Researcher: How does a nanobody grip a sheet that mixes exposed tyrosines with acidic and basic side chains? That is the problem posed by this site on a DUF4783 domain-containing protein.

Target: MKQILTLLVVFFAYTAYSQNTEALISGLKNGSAAAVAKHFEANIELTLGKNSSAYSKQQAEAVLRNYFTKNSVKGFELKHQGTSPEGSKYLVGTLQTANGNFNTYAYGKAANGMFLVRELRIEE

Starting nanobody: QVQLQESGGGLVQAGGSLRLSCAASGNINRLFITGWYRQAPGKERELVASIIGRHYPIYADSVKGRFTISRDNAKNTVYLQMNSLKPEDTAVYYCAAPTSWIDGKPLVSVSAMKYWGQGTQVTVSS

The predicted pose of the binder on its target:
């Protein structure tokens, strides 16, 4: 009984964690600054092309929205991801835009059932 | 054109520590992934540790908990701190980076690496 319940809890946690990652990926695919910014920590390091700075979550959303306005998103292809036992996670993929395909990296941690992004990098 | 230069190898007793450095020069704006690989006599080159971006390390199981990879972006240098060294860690250690940081299969595999340093010998005596 206890081992069956333990296995079910681990399975559900793993599934929920994977689904939170897919929400971030969907936000990137759709060029939705609001959907992506839901994953931001209160302070986030944001690198967009050659511009890199730390922003509040609200500032980062606005900066990202402007970036997506200037680089109309066609899609996003996930290439790699990894998760540590301590909950650190990264995503690496290609953001496909009207101005070219840009290497994209997100790094963060699992917290409160959500992948919280500490660093987002889009390099032209 | 990226050039990678290793330093910090040497002879050390089992249980000891060494710190390897990999200095990068040339078109370093393309160095998002940098890693340490090693080759013992008669064996294939293998991943030791790699760092993705500024924060995310990947370690071979054999070195987890003993080795730490880090990056100093101001100096364009990647470090490998090696603690609790064992005779099995004896090898030539190479610094390496890919031409594109997202095309590896796996991402940090030996075959994904295109730029290599000359190597630095680490010898751990019993």
């Amino acid at each position: 009984m206890k081992q069956i319940l333990t296995l079910l809890v681990v399975f559900f946690a793993y599934t929920a964690y994977s689904q939170n990652t897919e929400a971030l990926i969907s936000g990137l695919k759709n060029g939705s600054a609001a959907a992506v910014a839901k994953h931001f920590e209160a302070n986030i390091e944001l690198t967009l092309g050659k511009n890199s700075s730390a922003y509040s979550k609200q500032q980062a959303e606005a900066v990202l929205r402007n970036y997506f306005t200037k680089n109309s998103v066609k899609g996003f292809e996930l290439k790699h991801q990894g998760t540590s036992p301590e909950g650190s996670k990264y995503l690496v993929g290609t953001l496909q835009t009207a101005n070219g395909n840009f290497n994209t990296y997100a790094y963060g941690k699992a917290a409160n059932g959500m992948f919280l992004v500490r660093e987002l990098r889009i390099e032209e | 054109q990226v050039q990678l230069q290793e330093s910090g190898g040497g002879l050390v007793q089992a249980g000891g520590s060494l710190r390897l450095s990999c200095a990068a020069s040339g078109n370093i704006n393309r160095l998002f992934i940098t890693g340490w690989y090693r080759q013992a006599p008669g064996k294939e080159r293998e991943l030791v540790a790699s760092i993705i971006g500024r924060h995310y390390p990947i370690y071979a199981d054999s070195v987890k908990g003993r080795f730490t990879i880090s990056r100093d972006n101001a100096k364009n240098t990647v470090y490998l701190q090696m603690n609790s060294l064992k005779p099995e860690d004896t090898a030539v250690y190479y610094c390496a980076a890919p031409t594109s940081w997202i095309d590896g299969k796996p991402l940090v595999s030996v075959s994904a690496m295109k730029y290599w340093g000359q190597g630095t010998q680490v010898t751990v005596s019993s």

Modeller: It must cover the rings without stranding charges away from water. All structures and outcomes here are computed, with no experimental check. Numbering is sequential along each chain.

Researcher: Is W101→S + I102→Y, in CDR3, worth synthesizing for tighter binding?

Modeller: No, predicted binding is far worse. Originally both residues touch target V92 and N103, and the tryptophan also reaches Y105. The variant has no reliable placement, so lost hydrophobic coverage is only a plausible explanation.

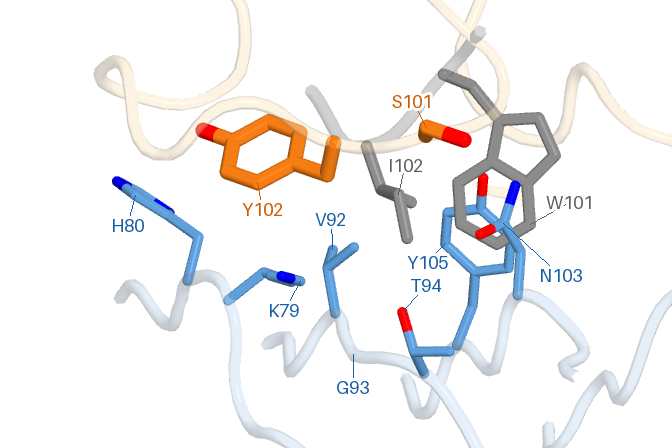
W101→S + I102→Y near target V92, N103 and Y105, with old side chains gray, new ones orange and target residues blue. Each close-up shows one of several predicted models, with close polar atoms joined by dashes; the text goes by what most predictions agree on, which may be fewer bonds.

Researcher: How does Y56→H + I58→L, in CDR2, affect recognition?

Modeller: Predicted recognition suffers greatly. Binder Y56 lies against target Y90 and Y107 and hydrogen-bonds to the T83 backbone, while binder I58 only grazes target Y90. The smaller, more polar histidine may fit poorly, but no dependable pose shows this.

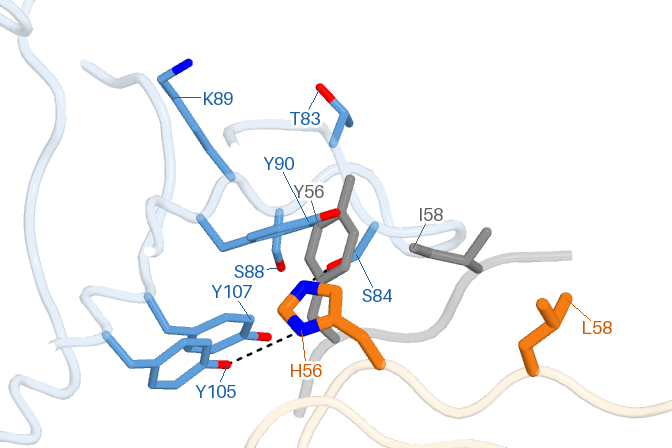
Y56→H + I58→L near target T83, Y90 and Y107.

Researcher: Would F32→L + Y56→F bind better or worse than the start?

Modeller: Better, by prediction, making it the current lead. In CDR1, L32 keeps target Y105 but releases R121. Binder F56 gives up the hydrogen bond and rests on target G82, T83, Y90 and Y107. That patch may prefer a nonpolar ring, though either substitution could be responsible.

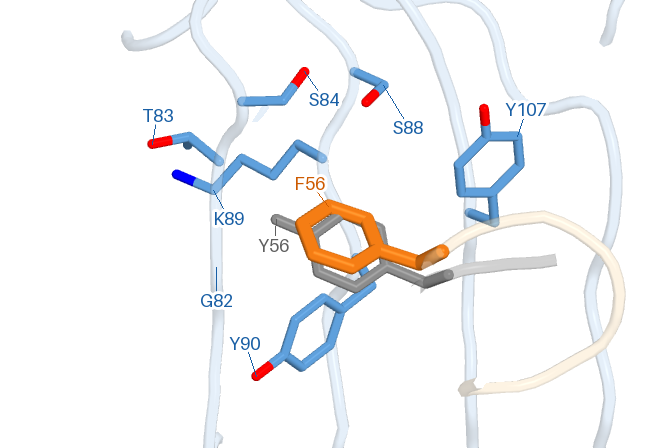
Y56→F near target G82, T83, Y90 and Y107.

Researcher: Is R30→N + L32→Y worth making?

Modeller: No, it is expected to bind worse. CDR1 position 30 stays marginal, while Y32 adds target R121 and E123 to its Y105 contact. Those added contacts do not explain the decline.

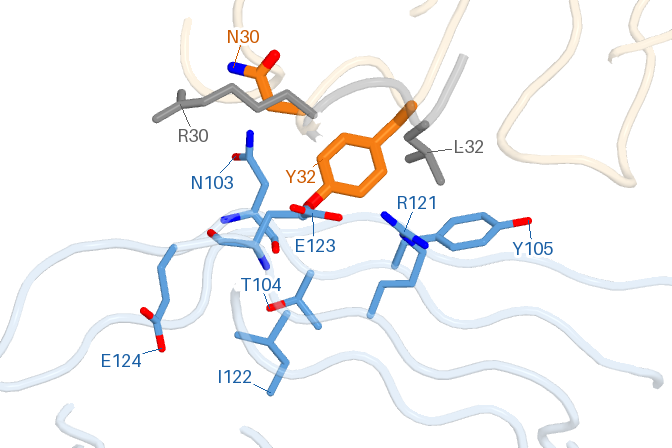
R30→N + L32→Y near target Y105, R121 and E123.

Researcher: What does G53→R + F56→Y + W101→Y do to recognition?

Modeller: Modelled recognition suffers. Replacing the CDR2 glycine adds packing on target Y105 but puts positive charge beside R121, suggesting repulsion. Binder Y56 loses target Y107, and binder Y101 merely brushes target N103, where tryptophan covers V92, N103 and T104.

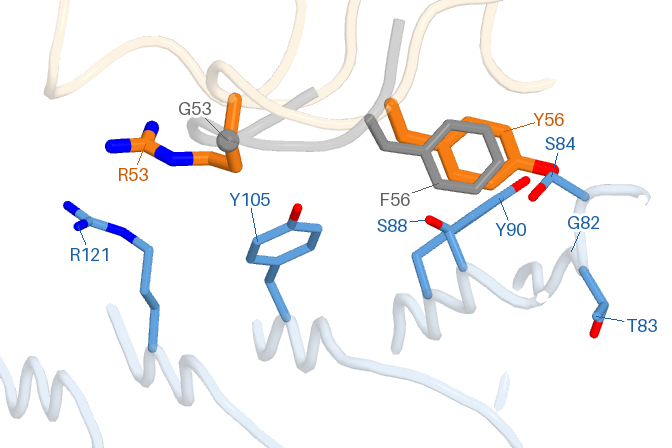
G53→R + F56→Y near target Y90, Y105 and R121.

Researcher: Would L32→I + L107→F bind better or worse?

Modeller: Worse than the current lead, in the prediction. Binder I32 spreads onto target N103, T104 and E123. In CDR3, F107 keeps target H80 but trades Y90 for V92, possibly a poor exchange.

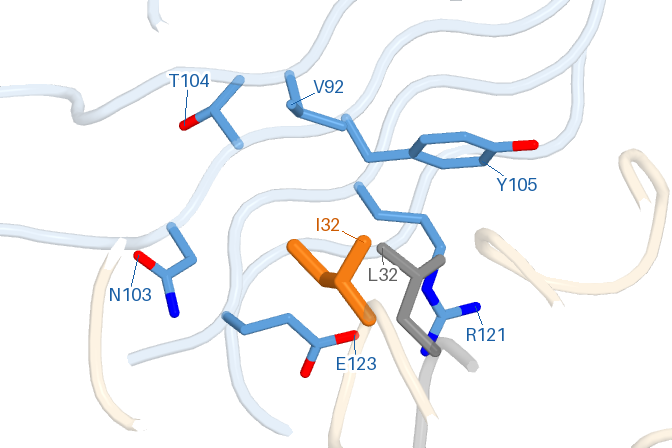
L32→I near target N103, Y105 and E123.

Researcher: Does N29→D + L107→V merit synthesis?

Modeller: No, predicted binding weakens. The pose shifts, and CDR1 position 29 moves from the fringe of target R121 and E123 to K50. Binder V107 holds no stable contact, perhaps being too short to bridge target H80 and Y90.

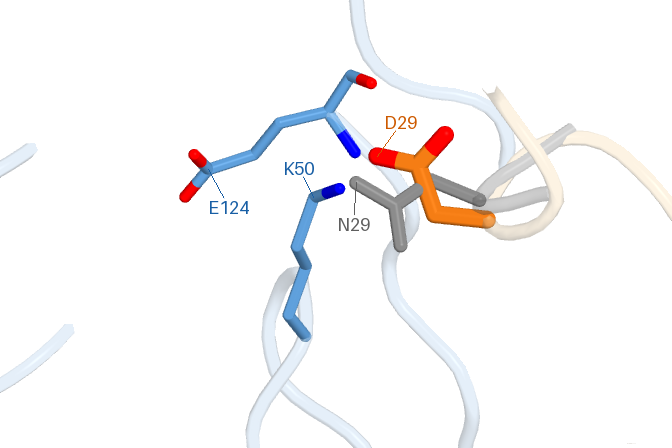
N29→D near target K50 and E124, with the old binder overlaid on the new pose.

Researcher: How does recognition respond to L32→I + L107→R?

Modeller: It is predicted to suffer. Binder I32 gains a backbone hydrogen bond to target E123, but the arginine loses leucine's hold on target H80 and Y90. New hydrogen bonds elsewhere apparently cannot compensate.

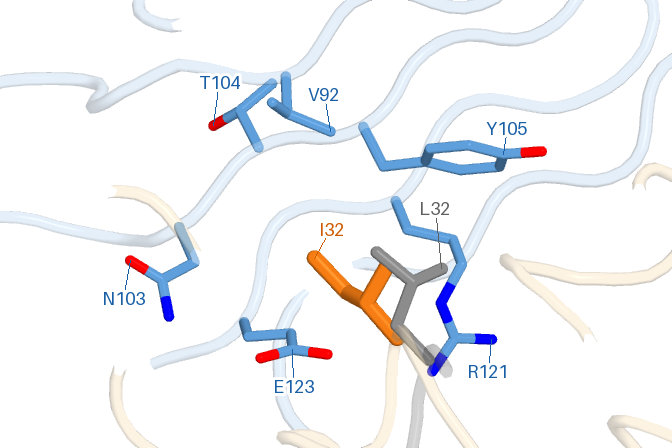
L32→I near target N103, Y105 and E123.

Researcher: Would N29→D + P57→K + W101→F bind better or worse?

Modeller: Better, as computed, and it becomes the current lead. Binder D29 turns a glancing contact with target R121 into a salt bridge and backbone hydrogen bond, while binder R54 gains hydrogen bonds to target S52 and E119. CDR2 position 57 stays off the interface, and F101 only skims target N103. Charge pairing may outweigh the lost packing, although D29 does not form that pair alongside V107.

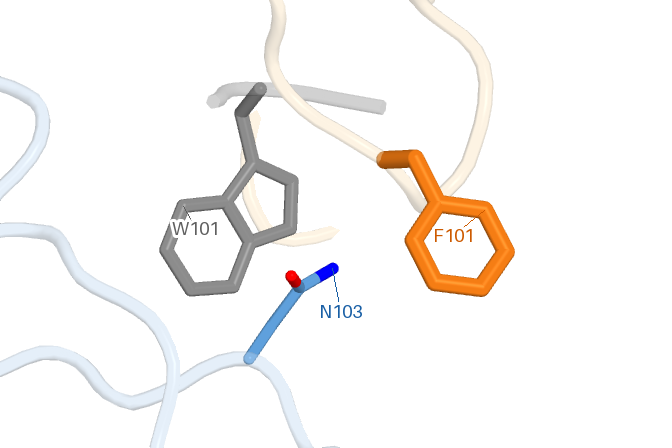
W101→F near target N103, with the old binder overlaid on the new pose.

Researcher: Is L32→F + G53→W + H55→K worth synthesizing?

Modeller: No, expected binding is far worse, with no trustworthy pose. In CDR2, H55 hydrogen-bonds to target E45 and nestles against Y107, R118 and E119. Lysine may spoil that fit, or the added rings may crowd target Y105.

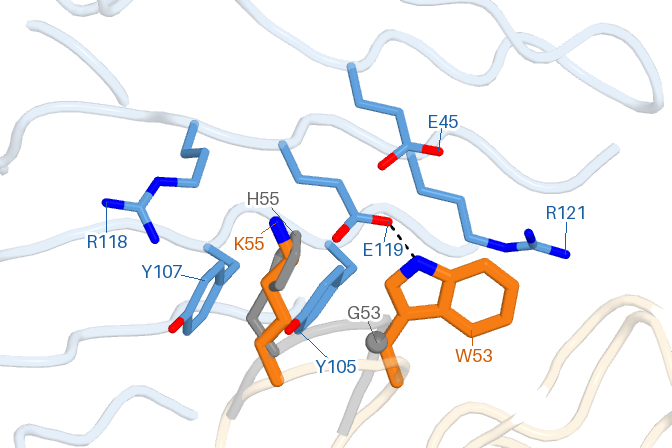
G53→W + H55→K near target E45, Y105, Y107 and E119.

Researcher: What is the effect of G53→R + F56→Y on recognition?

Modeller: It declines in the prediction. Binder Y56 hydrogen-bonds to the backbone of target T83 and S84, but the arginine again approaches target R121. Binder D29, I52 and R54 lose hydrogen bonds, suggesting that the disturbance spreads.

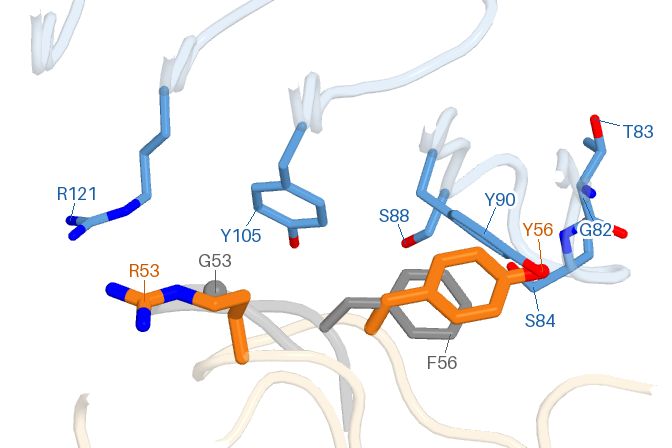
G53→R + F56→Y near target T83, S84, Y105 and R121.

Researcher: Would D29→F + L32→F bind better or worse?

Modeller: Far worse, by prediction. Binder F29 cannot keep the salt bridge to target R121 and scarcely reaches E123. Although binder F32 now touches that arginine, binder H55 loses target E45. The missing polar links probably matter.

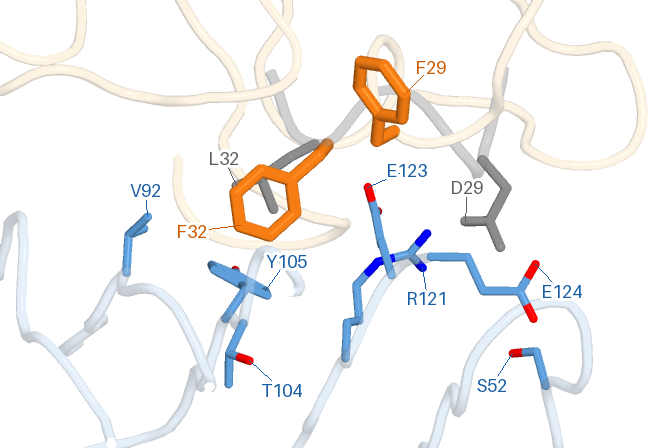
D29→F + L32→F near target Y105, R121 and E123.

Researcher: Is F101→Y + V110→P worth making?

Modeller: Likely yes: predicted binding improves, so this is now the current lead. Unlike phenylalanine, Y101 settles onto target V92 and N103, with a backbone hydrogen bond to H80. Position 110 has no lasting contact either way, but proline may stiffen CDR3. Since Y101 hardly engages in its earlier trial, context seems important.

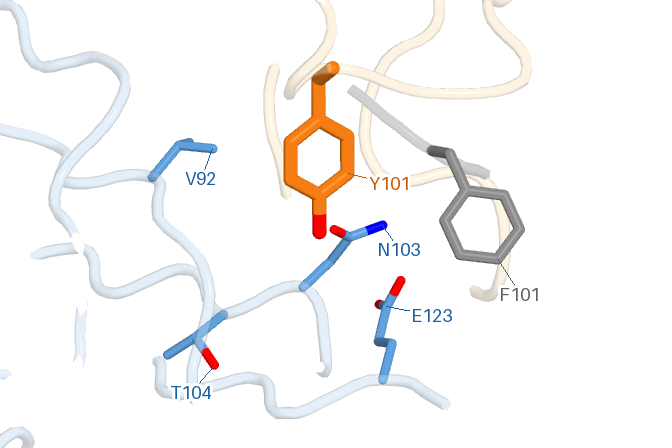
F101→Y near target V92 and N103, with the old binder overlaid on the new pose.

Researcher: How does L32→F + G53→R + P106→S affect recognition?

Modeller: Modelled recognition falls sharply. Binder F32 adds target V92, and S106 in CDR3 just brushes target H80. Binder R53 again sits beside target R121, which loses its bonds to binder D29, consistent with unfavorable charge or bulk.

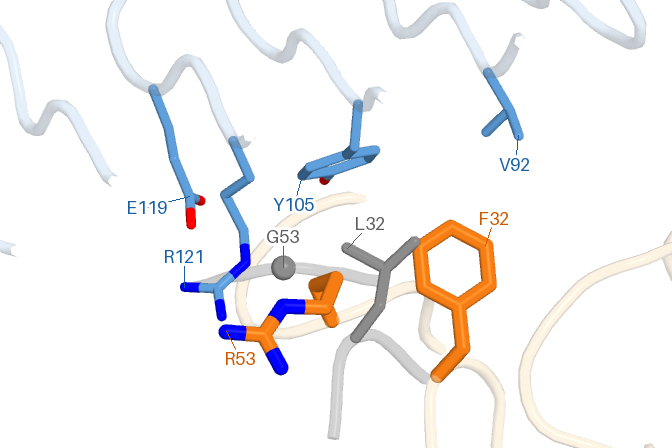
L32→F + G53→R near target V92, Y105 and R121.

Researcher: Would L32→V + I52→V + H55→M bind better or worse?

Modeller: Far worse, as modelled. Both valines keep their positions' partners, but methionine cannot reproduce histidine's hydrogen bonds to target E45 and R118. The pose shifts and binder D29 loses its salt bridge. Position 55 is a suspect, though not isolated.

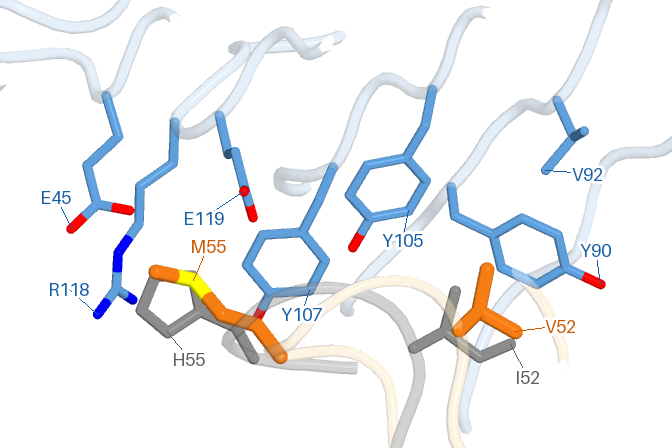
I52→V + H55→M near target E45, Y90, Y105 and R118.

Researcher: Does R30→P + L32→N + I52→S merit synthesis?

Modeller: No, predicted binding is much weaker, and no convincing pose emerges. Binder R30 is peripheral, but L32 and I52 cover target Y105, with the isoleucine also reaching Y90. Small polar replacements plausibly uncover those rings, and proline may distort CDR1.

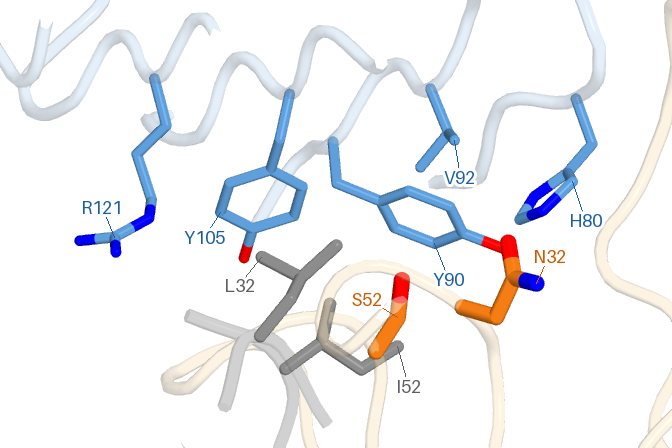
L32→N + I52→S near target Y90, V92 and Y105.

Researcher: What does L32→F + K57→P do to recognition?

Modeller: Predicted recognition suffers badly. Binder F32 extends beyond target Y105 to V92, N103 and E123, yet binder R54 and Y101 lose backbone hydrogen bonds. Position 57 still makes no steady contact, so proline could act through loop shape, or the larger ring could displace its neighbors.

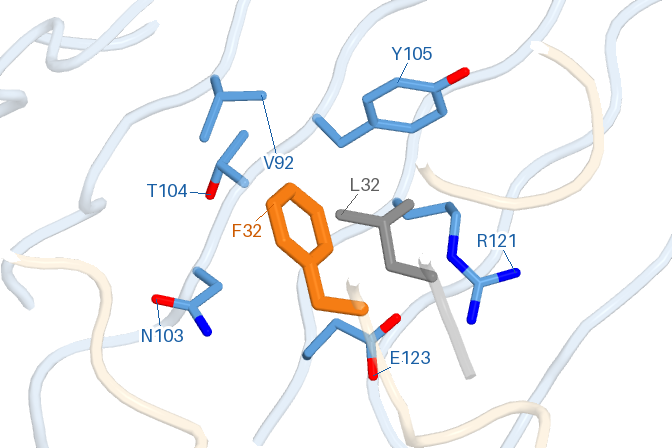
L32→F near target V92, N103, Y105 and E123.

Researcher: Which design comes out best overall?

Modeller: The current lead, carrying N29→D + F32→L + Y56→F + P57→K + W101→Y + V110→P. It is predicted to bind far better than the start, with moderate confidence in its interface.

Its sequence: QVQLQESGGGLVQAGGSLRLSCAASGNIDRLLITGWYRQAPGKERELVASIIGRHFKIYADSVKGRFTISRDNAKNTVYLQMNSLKPEDTAVYYCAAPTSYIDGKPLVSPSAMKYWGQGTQVTVSS

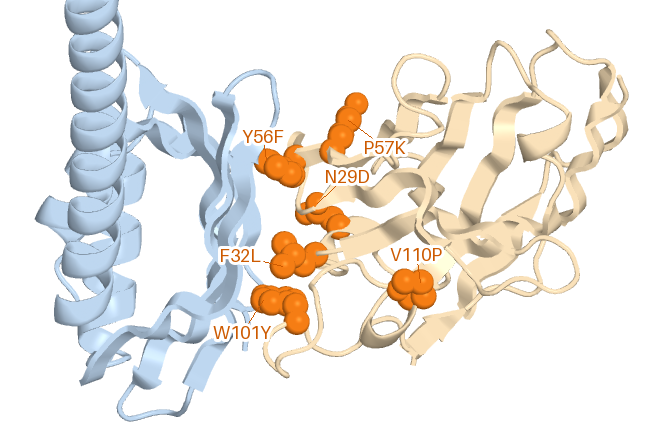
The final complex, with the target pale blue, the binder pale orange and side chains differing from the start as orange spheres.

Researcher: What does this target want from a binder?

Modeller: The predictions favor nonpolar cover for its tyrosines: binder L32 on target Y105, binder I52 on target Y90 and Y105, binder F56 on target Y90 and Y107, and binder L107 on target H80 and Y90. Binder Y101, accompanied by P110, covers target V92 and N103.

They also favor matched polar partners: an acid at binder 29 for target R121, and binder R54 and H55 around target E45 and E119. Because substitutions come in groups, individual preferences remain inferences. With that caveat, the predictions argue against bulk or positive charge at binder 53, aromatic rings at 32, replacing H55 or L107, and adding contacts at the expense of this polar network.